# Nanobody design against an HMA domain-containing protein from Methanosarcinales

Target, the HMA domain-containing protein: MVMRTLEIRKIRFLIPHDRIDDVVSRIKEINKALEITVKGDEVQVAGDLRNAKMRKSILKLLWGESYG

Starting nanobody (VHH), numbered sequentially along the chain: QVQLVESGGGLVQPGGSLRLSCAASGSDFSENAMGWYRQAPGKQRELVAHIYSSGITTYADSVKGRFTISRDNAKNTVYLQMNSLKPEDTAVYYCNEDPSLTRGGVSVSLESDNSWGQGTQVTVSS

Computed backbone of the complex, before any changes:
Amino acid sequence: MVMRTLEIRKIRFLIPHDRIDDVVSRIKEINKALEITVKGDEVQVAGDLRNAKMRKSILKLLWGESYG
Amino acid sequence: QVQLVESGGGLVQPGGSLRLSCAASGSDFSENAMGWYRQAPGKQRELVAHIYSSGITTYADSVKGRFTISRDNAKNTVYLQMNSLKPEDTAVYYCNEDPSLTRGGVSVSLESDNSWGQGTQVTVSS
Repeated sequence: MVMRTLEIRKIRFLIPHDRIDDVVSRIKEINKALEITVKGDEVQVAGDLRNAKMRKSILKLLWGESYG
Repeated sequence: QVQLVESGGGLVQPGGSLRLSCAASGSDFSENAMGWYRQAPGKQRELVAHIYSSGITTYADSVKGRFTISRDNAKNTVYLQMNSLKPEDTAVYYCNEDPSLTRGGVSVSLESDNSWGQGTQVTVSS
């Protein structure tokens, strides 16, 4: 059996508007090379998202303490 | 395996309306975000409208106010109501699904390389 690797291309998320600047800054601290686009309350993060630890760090930032 | 079948496309005059449907099978439809994408000849596929599993929707600026995405989880179907169509809306329209989750007021969707259907052609011309 061949296990197919899932390639994540973008993370899209909706957060309260007053959190956006802080969240964007913190994502850049995790990986400065990621491309971040903001449209209203939606943020898109694109780039090399193959690293599972990096994705988990982003999700922990969004959802807080016990996500991971 | 997820299978996605788009329908409802056609030829329409500028200012007209179409309703696209996307039937999904073999998936946990209610747990996934759904998106409508379009690709015009010689261009890259672009996201047009997105609906999170929570029901919250987002749109590309070029279609905001004219298109409405909706879903019917009982029928495993997502729709795109397209009003006030313009020639620049001419494209093949595809649906796709992305894993998503909402927790603590934060909705997240993970766009991945999934299976694409054949699409449905929309042509807006007088």

All structures and binding outcomes here come from prediction, and none has been measured.

## 1. Val106→Ile + Ser107→Thr

In the binder's CDR3, Val106→Ile + Ser107→Thr is predicted to be harmless, with no real gain. Ile106 keeps valine's contacts with target Ile15 and Trp63. Ser107 forms a backbone hydrogen bond with target Leu14, whereas Thr107 only grazes that strand, and binder Val108 and Ser112 also lose some packing. The starting design remains the running best.

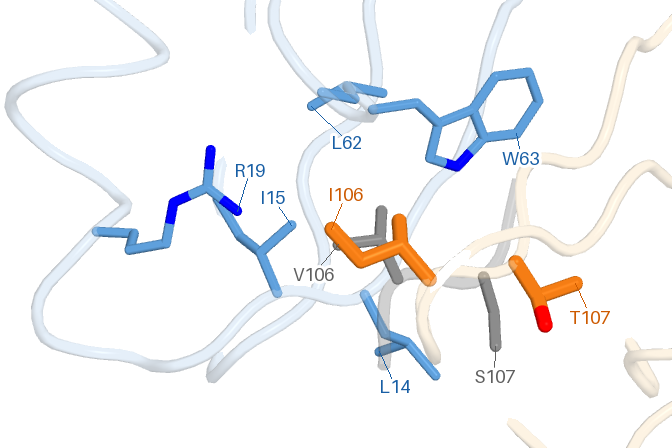
Val106→Ile + Ser107→Thr beside target Leu14, Ile15 and Trp63, with old side chains in gray, new ones in orange and target residues in blue. Each close-up shows one of several predicted models, with close polar atoms joined by dashes; a bond that most other predictions lack is treated as absent in the text.

## 2. Gly105→Phe + Ser107→Thr

The CDR3 pair Gly105→Phe + Ser107→Thr is expected to reduce affinity sharply. Gly105 only brushes target Leu14 in the running best, and the variant has no reliable binding pose from which to read new contacts. Since Thr107 is tolerated in variant 1, the phenylalanine is the likelier cause. Both edits are dropped.

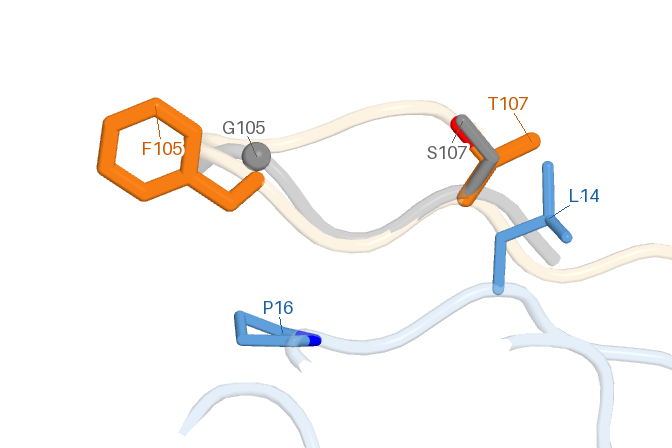
Gly105→Phe + Ser107→Thr near target Leu14 and Pro16.

## 3. Gly105→Phe

On its own, Gly105→Phe also comes out far behind in the prediction, again without a dependable pose. This edit is therefore enough to disrupt the modelled complex. Glycine adopts backbone angles that other residues resist, so CDR3 may need it to turn here, or may lack room for a ring. The running best is unchanged.

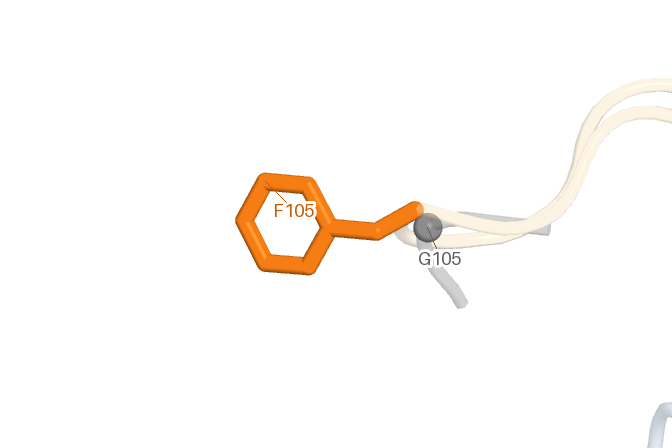
Gly105→Phe, with no target residue near enough to be drawn.

## 4. Ile56→Leu + Ser112→Tyr

Ile56→Leu + Ser112→Tyr leaves predicted affinity about where it is. In CDR2, leucine lies against target Leu14 just as isoleucine does. In CDR3, Tyr112 extends serine's contact with target Leu6 to Glu7 and Ile8, but binder Leu110 loses its hold on Ile8. The ring may merely trade one contact for another, and neither edit is kept.

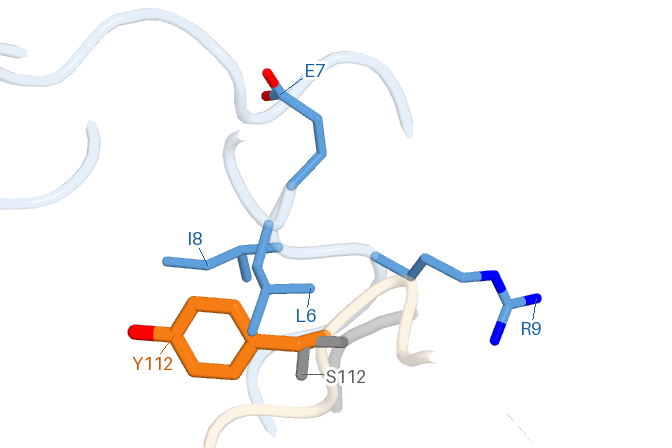
Ser112→Tyr alongside target Leu6, Glu7, Ile8 and Arg9.

## 5. Glu31→Arg

Glu31→Arg, in CDR1, is expected to enhance affinity. Neither side chain touches the target consistently. Elsewhere, binder Glu111 stops packing against target Arg12, and binder Asp113 loses its backbone hydrogen bond with target Glu7. The contacts do not explain the gain, which may be an indirect effect of the charge reversal. This variant becomes the running best.

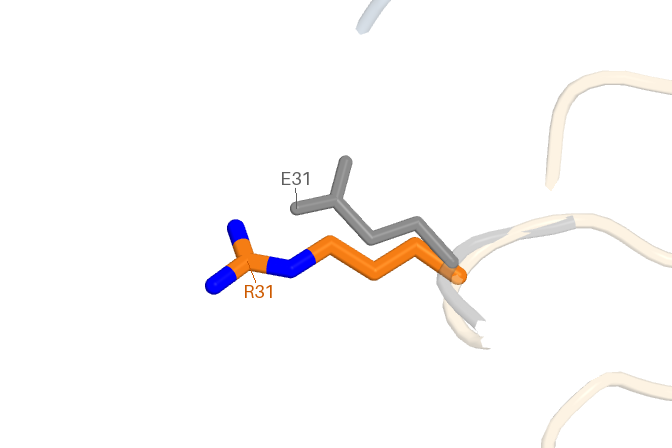
Glu31→Arg, with no target residue close enough to appear.

## 6. Ser107→Gly + Ser115→Thr

With Ser107→Gly + Ser115→Thr, both in CDR3, the nanobody is expected to be a much weaker binder, and no trustworthy pose emerges. Ser115 has no lasting target contact, while Ser107 pairs with the backbone of target Leu14. Glycine could loosen this stretch of the loop, which both serine and threonine would hold more firmly, though the edits are not tested separately. Both are discarded.

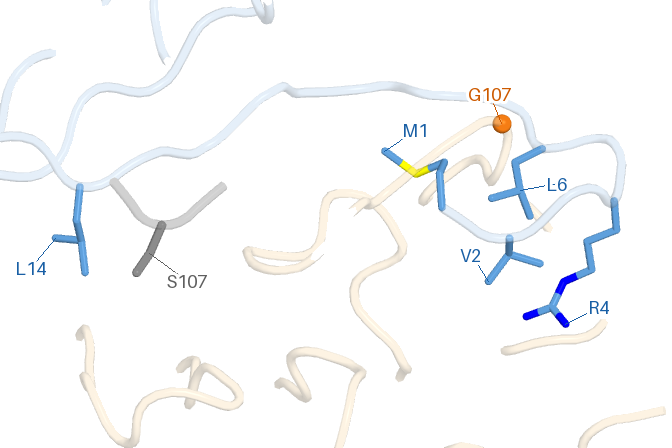
Ser107→Gly, with the variant laid onto the earlier design's pose, and target Met1, Val2, Arg4, Leu6 and Leu14.

## 7. Arg103→Lys + Glu111→Asn

Arg103→Lys + Glu111→Asn, in CDR3, is predicted to be harmful. Lys103 preserves arginine's contacts with target Trp63. Asn111 still pairs with the backbone of target Arg9 and Lys10, but being neutral it cannot keep glutamate's salt bridge to target Arg12. That is a plausible cost on such a basic strand, although binder His50 also loses contact with Arg12, and binder Val106 its hydrogen bond to Trp63. The running best stands.

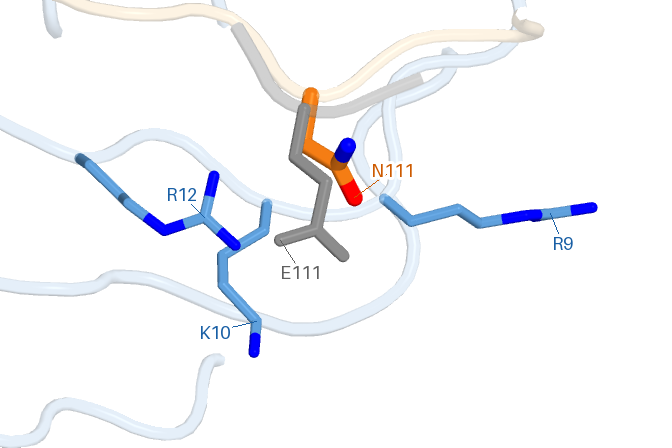
Glu111→Asn facing target Arg9, Lys10 and Arg12.

## 8. Ile56→Lys + Leu101→Phe

Ile56→Lys + Leu101→Phe comes out ahead in the prediction. In CDR2, Lys56 still rests on target Leu14, presumably through its hydrocarbon stem. In CDR3, Phe101 replaces leucine against target Trp63, where one aromatic ring may suit another, though neither edit can be credited alone.

Binder Asp113 regains its backbone bond with target Glu7. The gain comes despite the loss of binder Asp98's salt bridge to target Arg12, Val106's hydrogen bond to Trp63 and Ser107's packing on Leu14. Both edits join the running best.

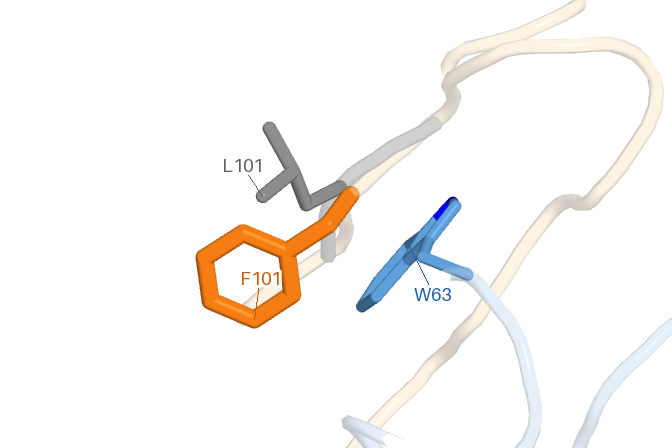
Leu101→Phe next to target Trp63.

## 9. Thr102→Ser + Ser112→Thr

The CDR3 edits Thr102→Ser + Ser112→Thr are predicted to be helpful. Position 102 makes no persistent target contact with either residue. Position 112 shifts its packing from target Leu6 to Ile8, and binder Thr58 picks up target Leu14. Threonine favors extended backbones and may steady this end of the loop, but its share of the gain is not isolated. The pair is carried forward.

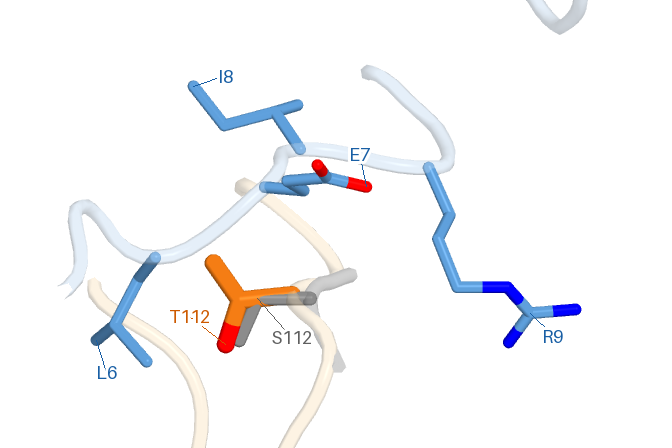
Ser112→Thr beside target Leu6, Glu7, Ile8 and Arg9.

## 10. Thr58→His + Asn114→Tyr

Thr58→His + Asn114→Tyr is expected to reduce affinity. In CDR2, His58 keeps threonine's hydrogen bond to target Glu42 and reaches the backbone of target Lys39, but gives up Leu14. In CDR3, Asn114 skims target Leu6, while Tyr114 finds no stable partner.

Binder His50, Tyr59 and Asp113 also lose contacts with target Arg12, Lys39 and Arg9, respectively. The larger side chains may unsettle their neighbors, and neither is adopted.

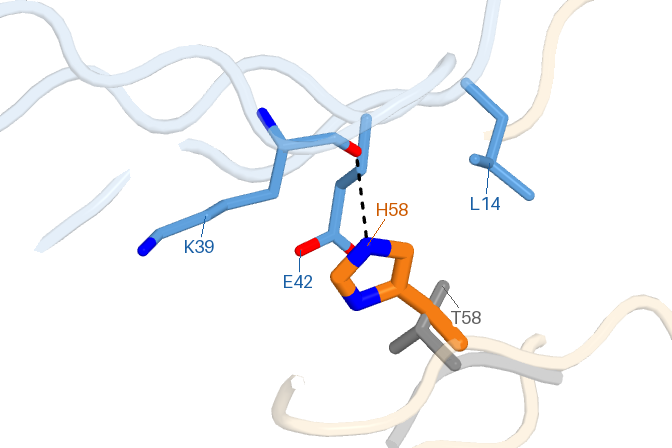
Thr58→His among target Leu14, Lys39 and Glu42.

## 11. Leu110→Phe + Thr112→Ile

Leu110→Phe + Thr112→Ile, in CDR3, falls behind in the prediction. Phe110 retains leucine's packing on target Ile8 and Ile11 and adds Leu59, which binder Val108 now touches too. Ile112 contacts target Leu6 as well as Ile8, while binder Tyr59 loses its backbone hydrogen bond to target Lys39. The extra hydrophobic contact does not pay, perhaps because the added bulk strains the loop's fit. The running best stays as it is.

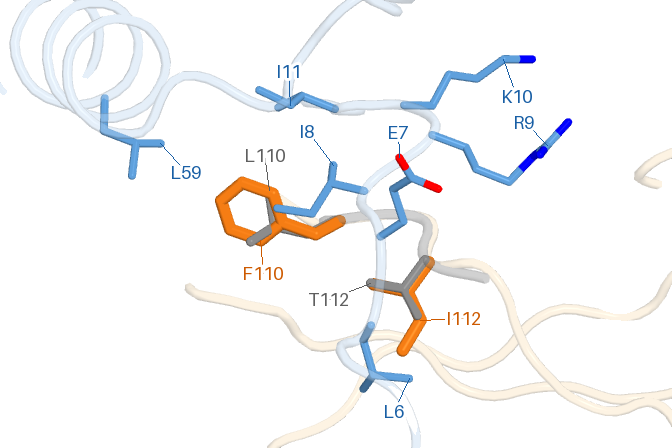
Leu110→Phe + Thr112→Ile with target Leu6, Ile8, Ile11 and Leu59.

## 12. Ser109→Asp

The single CDR3 edit Ser109→Asp is predicted to be very harmful. Aspartate keeps serine's backbone pairing with target Arg12 but forms no salt bridge with it. Binder Asp98 regains that bridge, and Val106 and Val108 gain contacts with target Trp63 and Leu59. However, Val106 comes off target Ile15 and Leu62, and binder Thr58 off Leu14.

Aspartate is a poor strand former, and an unpaired charge is costly within an interface, so either could explain the drop. The edit is rejected.

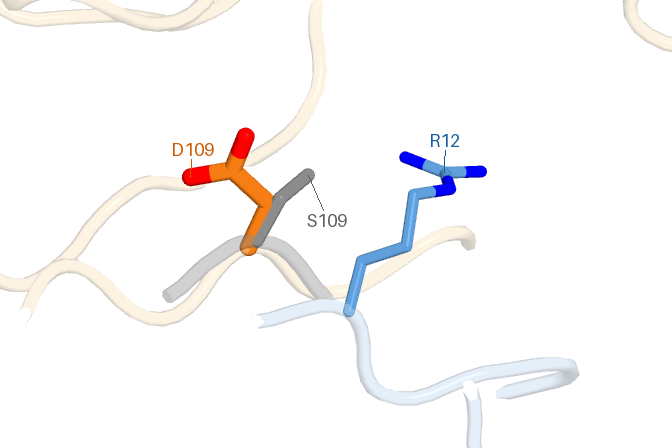
Ser109→Asp beside target Arg12.

## 13. Tyr52→Trp

Tyr52→Trp, in CDR2, is expected to give a weaker binder. Like tyrosine, tryptophan covers target Arg12, Phe13 and Leu14 and hydrogen-bonds to Glu42, against which it now also packs. Binder Lys56 and Asp98 gain salt bridges to target Asp41 and Arg12, and binder Thr58 trades target Leu14 for Lys39. These contacts offer no clear reason for the decline, though tyrosine's ring may simply fit better. Tyr52 stays.

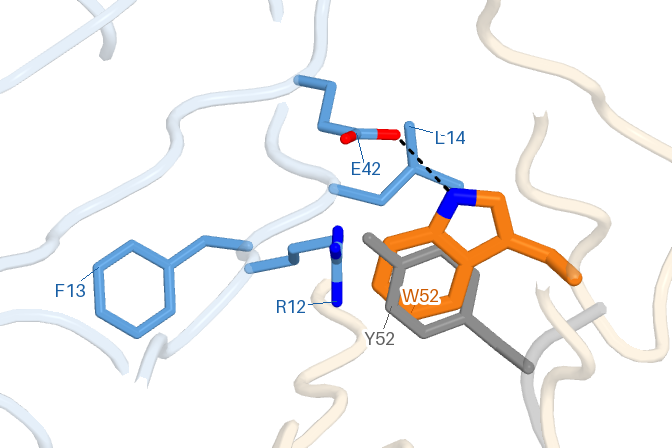
Tyr52→Trp against target Arg12, Phe13, Leu14 and Glu42.

## 14. Tyr52→Gln + Ser109→Asp

Tyr52→Gln + Ser109→Asp comes out far behind in the prediction, with no credible pose. Glutamine removes the ring that covers target Arg12 through Leu14, and aspartate again replaces the serine paired with Arg12. Because Asp109 alone is very harmful in variant 12, the effect of Gln52 cannot be separated out. Neither edit is retained.

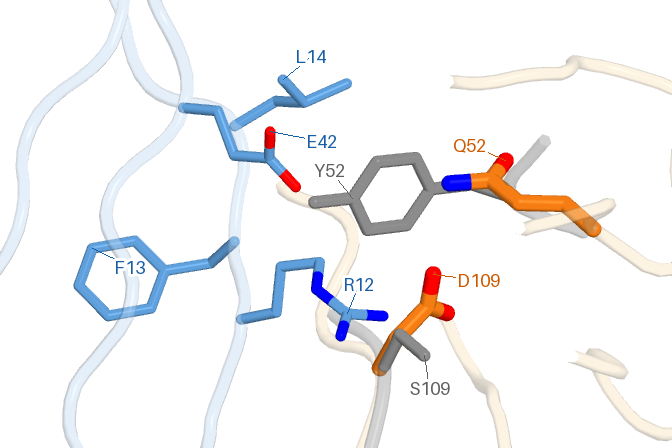
Tyr52→Gln + Ser109→Asp with target Arg12, Phe13, Leu14 and Glu42.

## 15. Ser109→Leu

Ser109→Leu is predicted to be harmless but no improvement. Leucine keeps the backbone bond with target Arg12 and also packs against that residue, while binder Tyr52 loses contact with Arg12 and Phe13. These changes may cancel out. Since a larger neutral residue fits, size is unlikely to be aspartate's problem here. The running best keeps serine.

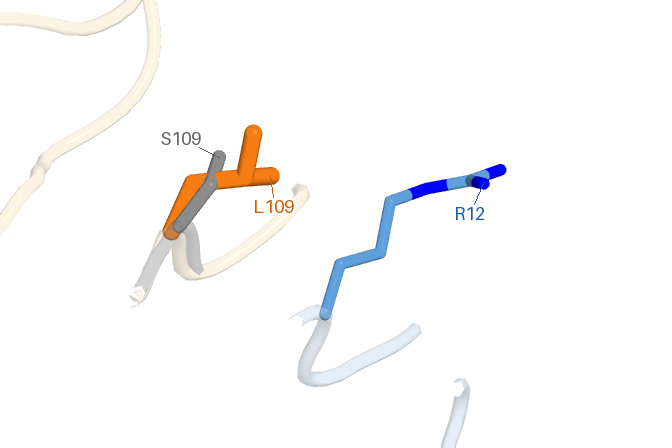
Ser109→Leu beside target Arg12.

## 16. Phe101→Tyr + Ser109→Thr

Phe101→Tyr + Ser109→Thr is expected to enhance affinity. Tyr101 stays against target Trp63, and Thr109 maintains the backbone bond with target Arg12. Further along CDR3, Asp113 gains packing on target Leu6 and another hydrogen bond to the backbone of Glu7. A neutral, strand-favoring threonine may firm up the pairing, although the tyrosine could contribute too. This variant becomes the running best.

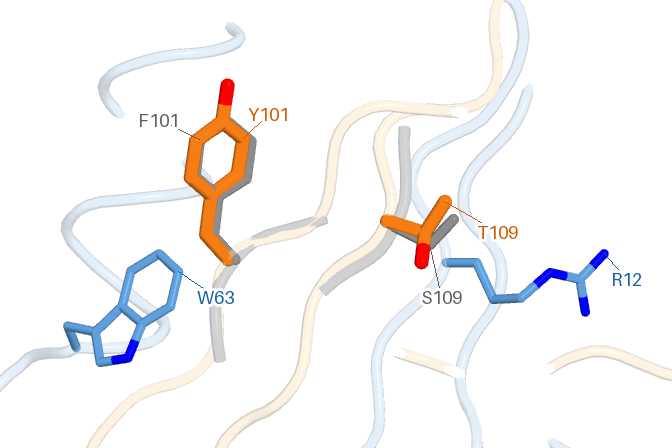
Phe101→Tyr + Ser109→Thr with target Trp63 and Arg12.

## The final design and what the predictions favor

The best design overall is variant 16: QVQLVESGGGLVQPGGSLRLSCAASGSDFSRNAMGWYRQAPGKQRELVAHIYSSGKTTYADSVKGRFTISRDNAKNTVYLQMNSLKPEDTAVYYCNEDPSYSRGGVSVTLETDNSWGQGTQVTVSS

Relative to the start, it carries Glu31→Arg + Ile56→Lys + Leu101→Tyr + Thr102→Ser + Ser109→Thr + Ser112→Thr. It is expected to be a much stronger binder, and its interface is modelled with confidence.

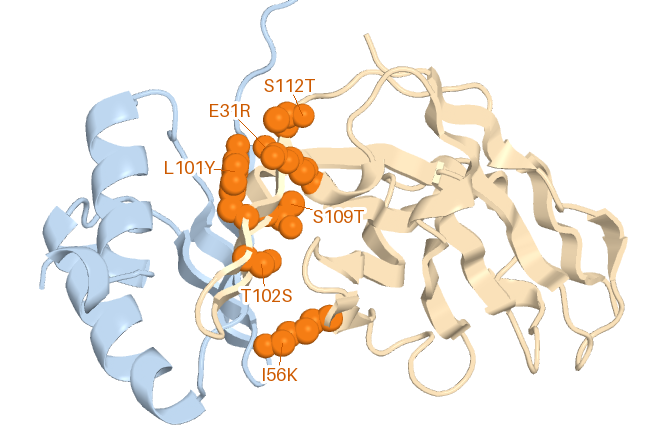
The final complex, with the target in pale blue, the binder in pale orange and side chains that differ from the start as orange spheres.

Above all, the predictions favor a CDR3 that runs along target Glu7 through Leu14 as an extra strand, with backbone hydrogen bonds from binder positions 107, 109 and 111 to 113. Small neutral residues suit 107, 109 and 112, with threonine at the latter two in the best design. An acidic residue at 111 complements target Arg12.

Medium-sized aliphatic side chains supply the packing: binder Val106 on target Ile15 and Trp63, Val108 on Phe13 and Trp63, and Leu110 on Ile8 and Ile11. Trp63 also meets binder Arg103 and an aromatic ring at 101. In CDR2, the favored arrangement has Tyr52 and Thr58 covering target Leu14 and hydrogen-bonding to Glu42, with Lys56 also against Leu14. Binder Arg31 helps without steady contact.

The clearest things to avoid are phenylalanine in place of Gly105, aspartate at 109 and tryptophan at 52. Evidence from paired edits also argues against glycine at 107, loss of the charge at 111 and extra bulk at 58 or 110. On this target, added contacts alone do not reliably improve predicted affinity.